Side-chain preferences of a nanobody against a SnoaL-like protein

The nanobody covers a largely helical surface of a SnoaL-like domain-containing protein from Hyphomicrobiales. One helix presents acidic and small polar residues, another mixes aliphatic and basic ones, and a proline-bearing loop borders them. All structures and binding effects described here are computed rather than measured, and may be mistaken.

Target sequence: MDLPDIVNMYFDADSCNDTDALSETFAPDAVVEDEGARHQGVVAILRWWVAAKKAASYVAEPLESTVDGDKALVRAKVSGRFPGSPVTLTYSFTIKDGRIARLEIQ

Starting nanobody: QWQLVESGGGLVQAGGSLRLSCTASGFDARIDMMGWYRQTAGNEREWVAFILRGFVTFYADSVKGRFTISRDNAKNTVYLQMNSLKPEDTAVYYCAAWNLDLDINSWGQGTPVTVSS

Folding the sequences together gives this model.
């Protein structure tokens, strides 16, 4: 599976629970959309990410990807402390200037 | 909650420099992120710079290259070195600190900075 470097960095930081590394993958004004909620800016994104890790202790494993220009779609197996685990989710990344400008998880 | 005390504000001529500092005390929790916001009259508070416990930094485009944020984890203190100041930098500067696990944050009372043309 051939992922853009920044997407690899995201999943590596996520797997290591490395808050500093995770924060570096995002543009300062980036947006994350997850579970119908919108998180604007790095502060809100980090609060969302830490809360999700705390609640579910999830592990996300990339399975396959499609890259088209500045967009990457990654299907990931997400396992954790939640009903219906494991689940396959689609991470839709929009990359601008080598940083994640938008991430949508569906 | 932390008590945050800012210092270093004041009046400065355009092109000049100021160094802000902010010390957090009174609460026994680690500070995952510290940063600075600023506010002009009649406007919402806008972010300026943030620094994580591991020293990863973020800057607003309007200050990039002119401002430098740093922190001393042992002293729970954050600094903002402001160089090449412009009248547009005139604002009340607020320090903030977060504990991400507890989902809590605290704000300082603000320190005024005036940059005269």
């Amino acid at each position: 599976m051939d992922l853009p470097d920044i997407v690899n960095m995201y999943f590596d930081a996520d797997s290591c629970n490395d808050t500093d590394a995770l924060s570096e993958t995002f543009a300062p004004d980036a947006v994350v959309e997850d579970e119908g909620a919108r998180h604007q800016g790095v502060v809100a994104i980090l609060r969302w990410w830490v809360a999700a890790k705390k609640a579910a202790s999830y592990v996300a494993e990339p399975l396959e990807s499609t890259v088209d220009g500045d967009k990457a779609l990654v299907r990931a197996k997400v396992s954790g402390r939640f009903p219906g685990s494991p689940v396959t989710l689609t991470y839709s990344f929009t990359i601008k200037d080598g940083r994640i400008a938008r991430l949508e998880i569906q | 909650q932390w008590q945050l005390v800012e210092s270093g504000g004041g009046l400065v001529q355009a092109g000049g420099s100021l160094r802000l500092s902010c010390t957090a005390s009174g609460f026994d929790a680690r500070i995952d992120m510290m940063g600075w916001y600023r506010q002009t009259a009649g406007n919402e508070r806008e972010w300026v710079a943030f620094i994580l416990r591991g020293f990863v930094t973020f800057y607003a485009d309007s200050v990039k290259g002119r401002f430098t944020i740093s922190r001393d984890n042992a002293k729970n203190t954050v600094y903002l070195q402001m160089n090449s100041l412009k009248p547009e930098d005139t604002a009340v500067y607020y320090c903030a600190a977060w504990n991400l696990d507890l989902d809590i944050n605290s704000w300082g009372q603000g320190t005024p900075v005036t940059v005269s043309s």

Numbering runs sequentially along each chain and follows no antibody scheme. At the start, the binder's CDR2 lies against target residues T19, D20, S23 and E24, while CDR3 follows the other helix from V43 to K54. Each round makes one or more swaps in the parent, the best design so far.

In round 1, the L52Q/F58E/D103Y variant is predicted to be a weaker binder than the parent. In the parent's CDR2, L52 rests on target T19, D20 and L46, and F58 on target S23, P28 and V42, while D103 in CDR3 forms a salt bridge with target R47. The variant cannot be placed reliably. Losing hydrophobic cover or charge pairing could each be responsible, and the parent stays.

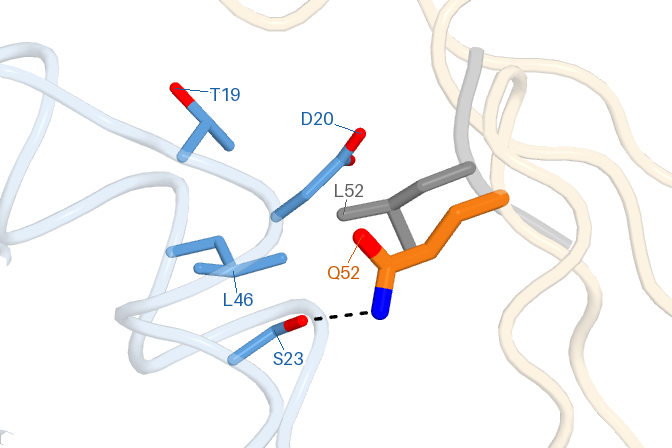
L52Q is shown with the old side chain in gray, the new one in orange, and target T19, D20, S23 and L46 in blue. Here and below, any dashes link polar atoms that lie close in one sampled model; a bond that most other predictions lack is treated as absent in the text.

Round 2 flags D101Y as a possible gain in predicted affinity. In CDR3, D101 holds target K54 through a backbone hydrogen bond. Tyrosine keeps that bond and also lies against target V50 and K54. Its ring plausibly suits the valine and the lysine's aliphatic stem better than a short carboxylate does. D101Y is carried forward.

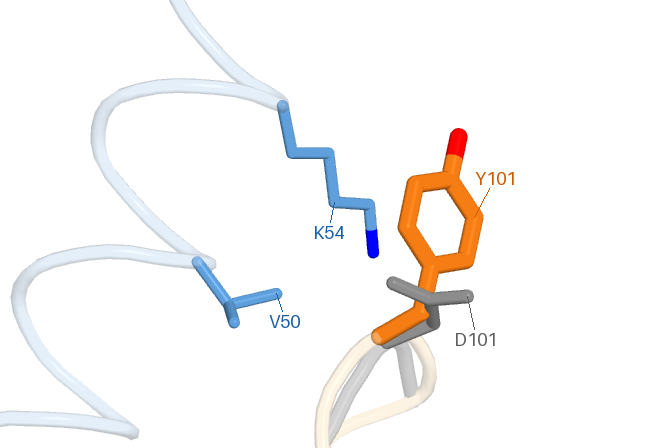
D101Y is shown beside target V50 and K54.

In round 3, the L52F/R53W/Y101V change is predicted to hurt binding severely. It puts larger rings in place of L52 and of R53, a CDR2 neighbour that only grazes target D20, and removes the tyrosine lying on target V50 and K54. No dependable complex emerges. Crowding around CDR2 is one possible cause, and the swaps are dropped.

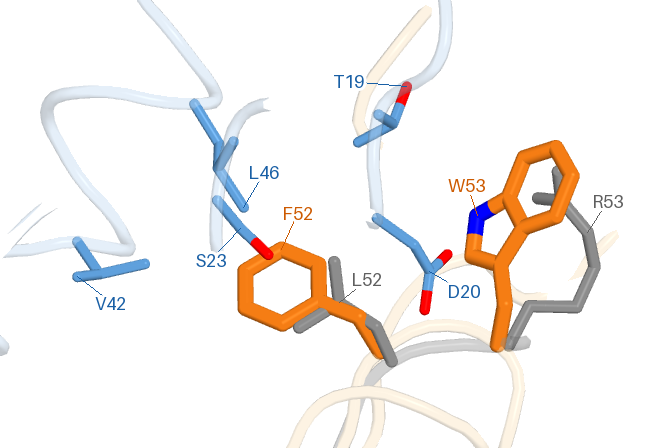
L52F and R53W are laid onto the parent's pose near target T19, D20, S23, V42 and L46.

In round 4, G54H/V56T likely makes the nanobody a looser binder in the model. Both CDR2 positions keep their backbone hydrogen bonds to target D20. Histidine adds packing on D20, while threonine retains valine's contact with target D20 and E24 and hydrogen bonds to both. Elsewhere, binder F55 loses its backbone bond to D20 and binder L100 leaves target L46. The new polar contacts may not repay these losses and the cost of shedding water. The parent is kept.

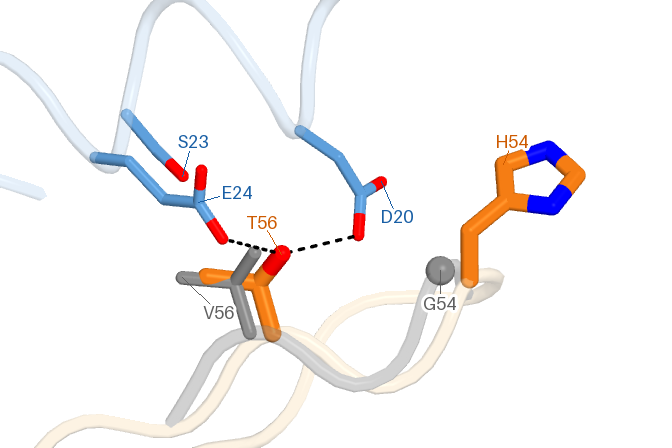
G54H and V56T are shown with target D20, S23 and E24.

In round 5, the M33I/F58H/Y101E variant is a stronger predicted binder than the parent. In CDR1, isoleucine takes over methionine's contact with target V43. Binder H58 still covers target S23 and V42, giving up P28 but gaining a hydrogen bond to S23. Binder E101 loses the tyrosine's packing while keeping the backbone bond to target K54, and binder F55 loses its bond to target D20. A ring that can pair with the serine hydroxyl is an attractive explanation, although no swap is isolated. All three pass into the new parent.

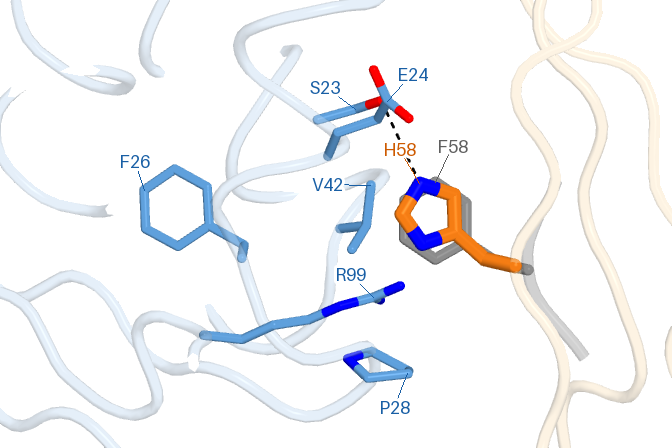
F58H is shown among target S23, E24, F26, P28 and V42.

Round 6 flags F55S/Y59F/L100D for a possible large loss of predicted affinity. In CDR2, F55 and Y59 merely brush target D20 and P28, respectively, whereas L100 in CDR3 nestles against target L46, R47 and V50. The variant has no trustworthy placement. A carboxylate on that largely aliphatic patch seems the likeliest difficulty, despite the nearby arginine. The parent stands.

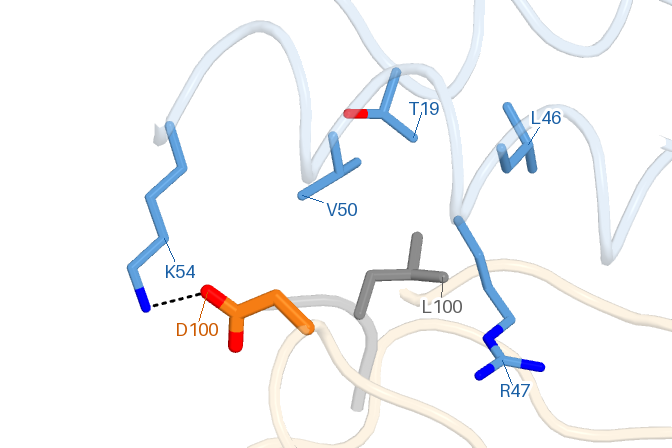
L100D is shown with target T19, L46, R47, V50 and K54.

In round 7, the F50V/E101V change is predicted to help binding. Shrinking binder F50, in CDR2, nearly removes its contact with target V43, while binder L52 regains a contact with target L46 that had lapsed. Binder V101 preserves the backbone bond to target K54. The smaller residue at position 50 may let CDR2 settle, or valine may suit the surroundings of position 101 better than glutamate; the contacts do not decide between these. Both swaps are kept.

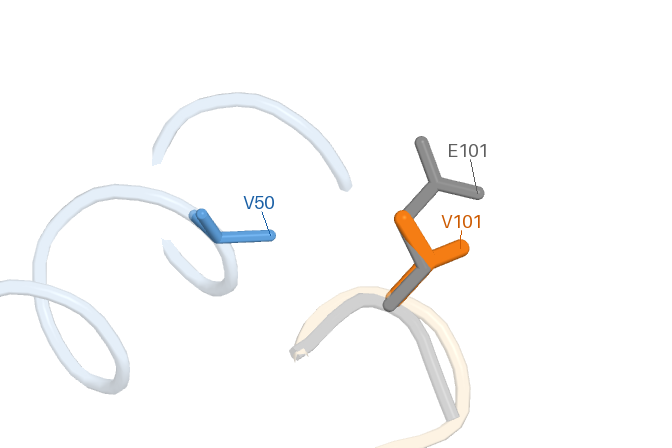
E101V is shown next to target V50.

In round 8, L52N/V56Y is expected to make the nanobody a far looser binder. Asparagine puts a polar amide where leucine meets target T19, D20 and L46, and tyrosine adds bulk where valine fits against target D20 and E24. The binding mode becomes uncertain, so lost packing and crowding remain inferences. Neither swap is retained.

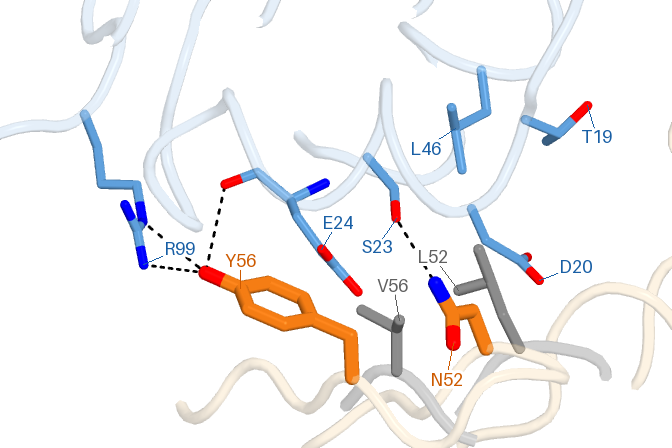
L52N and V56Y are shown with target T19, D20, S23, E24 and L46.

In round 9, the L52Y/G54R/D103Y variant is modelled as a much weaker binder than the parent. It enlarges both the leucine and the glycine that sit against target D20, and removes the acid paired with target R47. No reliable arrangement is found. Arginine might seem a good partner for D20, but any attraction apparently fails to offset the added bulk or the missing salt bridge. The parent remains.

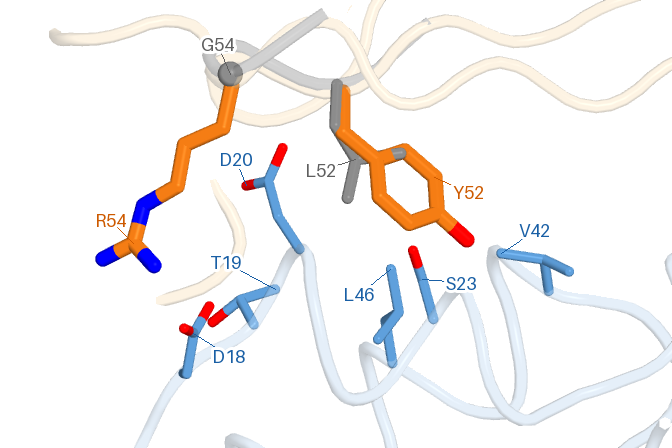
L52Y and G54R are laid onto the parent's pose near target D18, T19, D20, S23 and L46.

Round 10 flags L100M for a possible steep fall in predicted affinity. Methionine still touches target R47 and V50 but loses leucine's contact with target L46. Because this swap comes alone, it suggests that hydrophobicity is insufficient here and that the patch favors leucine's branched shape over a flexible, unbranched chain. Leucine stays.

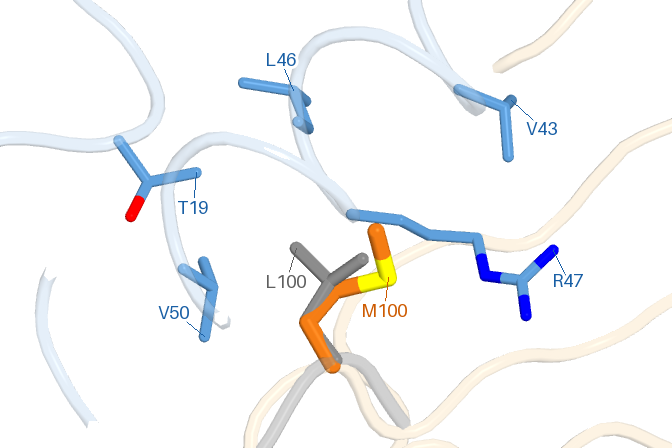
L100M is shown with target T19, V43, L46, R47 and V50.

In round 11, the D28S change is predicted to be roughly neutral for binding. Neither aspartate nor serine at this CDR1 position makes a lasting contact with the target, which probably explains why removing the charge matters little. The parent is unchanged.

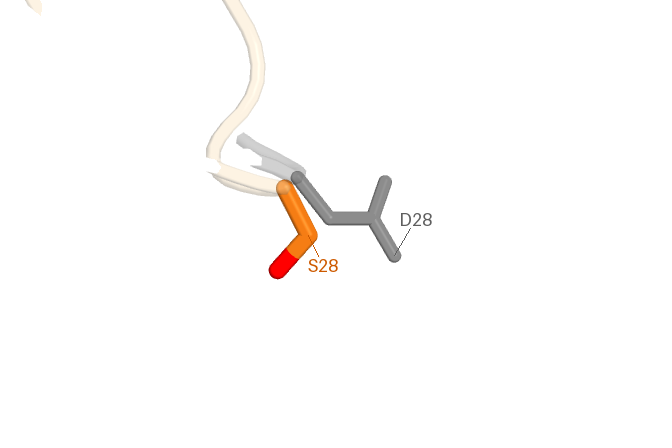
D28S is shown with no target residue close enough to draw.

In round 12, I33Y/G54P/Y59V likely gives a far looser binder in the model. Tyrosine replaces the compact isoleucine on target V43, proline replaces the glycine whose backbone bonds to target D20, and valine replaces a tyrosine that only skims target P28. The complex is no longer well defined. Proline restricts the backbone and lacks an amide hydrogen, so it could disrupt CDR2, though crowding at binder position 33 is also plausible. The swaps are discarded.

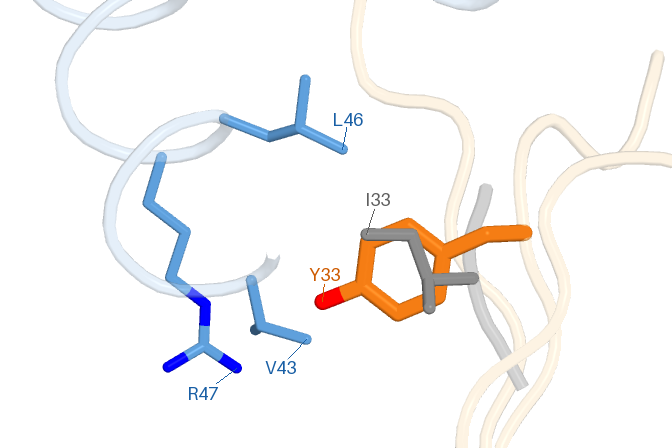
I33Y is shown beside target V43, L46 and R47.

In round 13, the V50L/L52D variant is a much weaker predicted binder than the parent. Binder L50 restores packing on target V43, but D52 exchanges leucine's contacts for a negative charge close to target D20. Binder H58 also shifts its packing from target S23 to P28. Repulsion between the aspartates, together with the lost leucine, probably outweighs the added contact. The parent is retained.

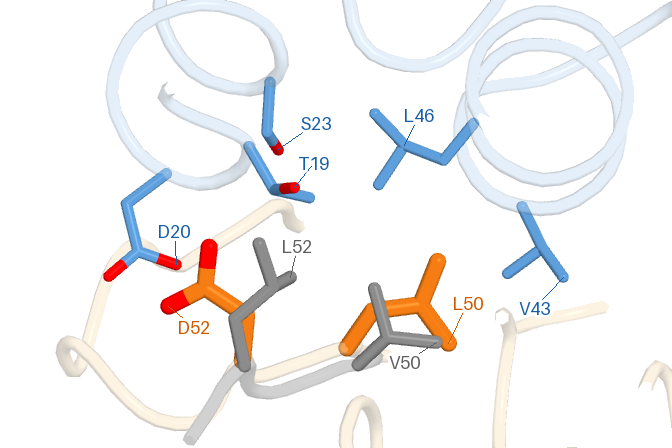
V50L and L52D are shown with target T19, D20, S23, V43 and L46.

Round 14 flags G54S/W98R/L100F for a possible large drop in computed affinity. In CDR3, arginine brings charge where W98 covers target V43, and phenylalanine sets a rigid ring where leucine fits against target L46, R47 and V50. Serine adds a side chain beside target D20. With no credible placement of the variant, these effects cannot be separated, and none of the swaps is adopted.

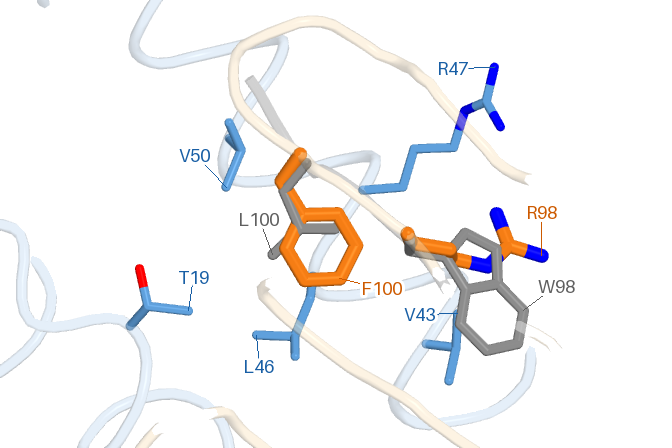
W98R and L100F are shown with target T19, V43, L46, R47 and V50.

In round 15, the G54Q/V56D/L100Y change is expected to hurt binding badly. Glutamine replaces the glycine bonded to target D20, aspartate replaces the valine facing target D20 and E24, and tyrosine enlarges the residue on target L46. The model settles on no clear complex. Charge repulsion in CDR2 and poor fit in CDR3 are both reasonable suspects. The parent holds.

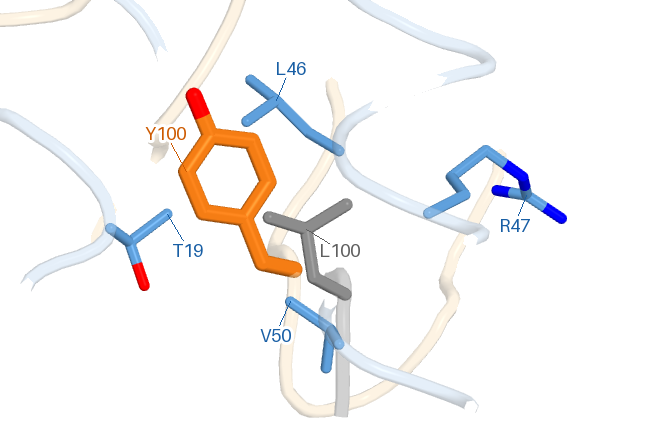
L100Y is shown with target T19, L46, R47 and V50.

In round 16, D103F likely makes the nanobody a far looser binder, according to the prediction. Phenylalanine lies against target R47, and binder N105 gains a hydrogen bond to that arginine, but the salt bridge is gone. This single swap suggests that the charge pair is worth more than the contacts replacing it, and aspartate is kept.

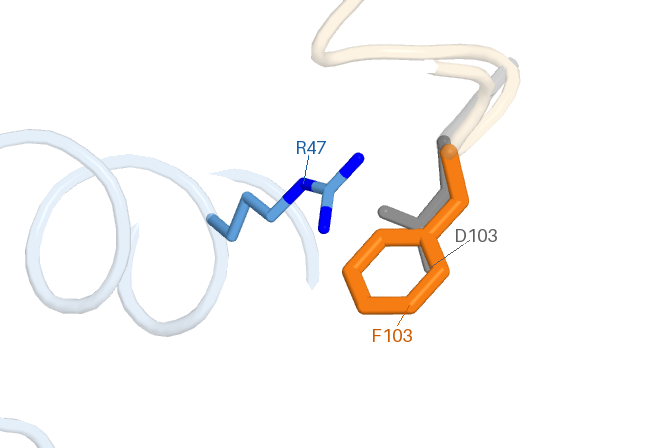
D103F is shown against target R47.

The best design overall is the one from round 7, which differs from the start by M33I/F50V/F58H/D101V. It is predicted to bind far better than the starting nanobody, and its interface is modelled with confidence.

Final nanobody: QWQLVESGGGLVQAGGSLRLSCTASGFDARIDIMGWYRQTAGNEREWVAVILRGFVTHYADSVKGRFTISRDNAKNTVYLQMNSLKPEDTAVYYCAAWNLVLDINSWGQGTPVTVSS

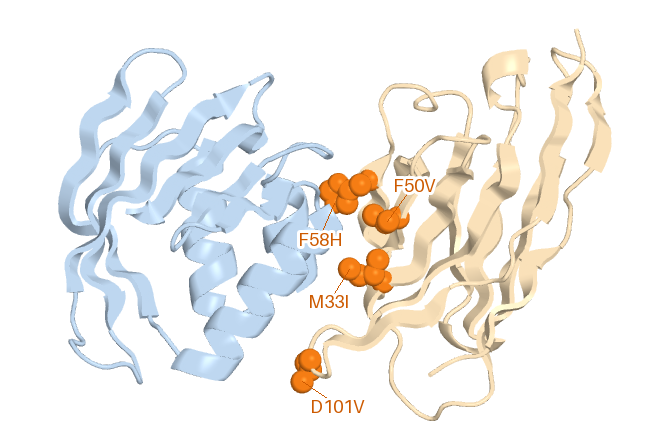
The whole final complex is shown with the target in pale blue, the binder in pale orange, and side chains that differ from the start as orange spheres.

Against this target, the predictions most clearly favor leucine at binder position 100, fitted to target L46, R47 and V50, and aspartate at 103, paired with target R47. A single swap at either is very costly. In CDR2 they favor L52 against target T19, D20 and L46, G54 with its backbone bonded to D20, and a compact V56 over target D20 and E24. Every variant altering these three ranks lower, though always with several swaps at once.

The favored design also covers target V43 with binder I33 and W98, rests framework W47 on target P28, offers H58 to target S23 and has a small residue at position 50, although none of these is tested alone. Binder position 101 is more permissive: its backbone bond to target K54 survives several side chains, and tyrosine improves on aspartate. The predictions argue against acids facing target D20 and E24, extra bulk at binder positions 52, 54 and 100, and trading the salt bridge for an aromatic contact.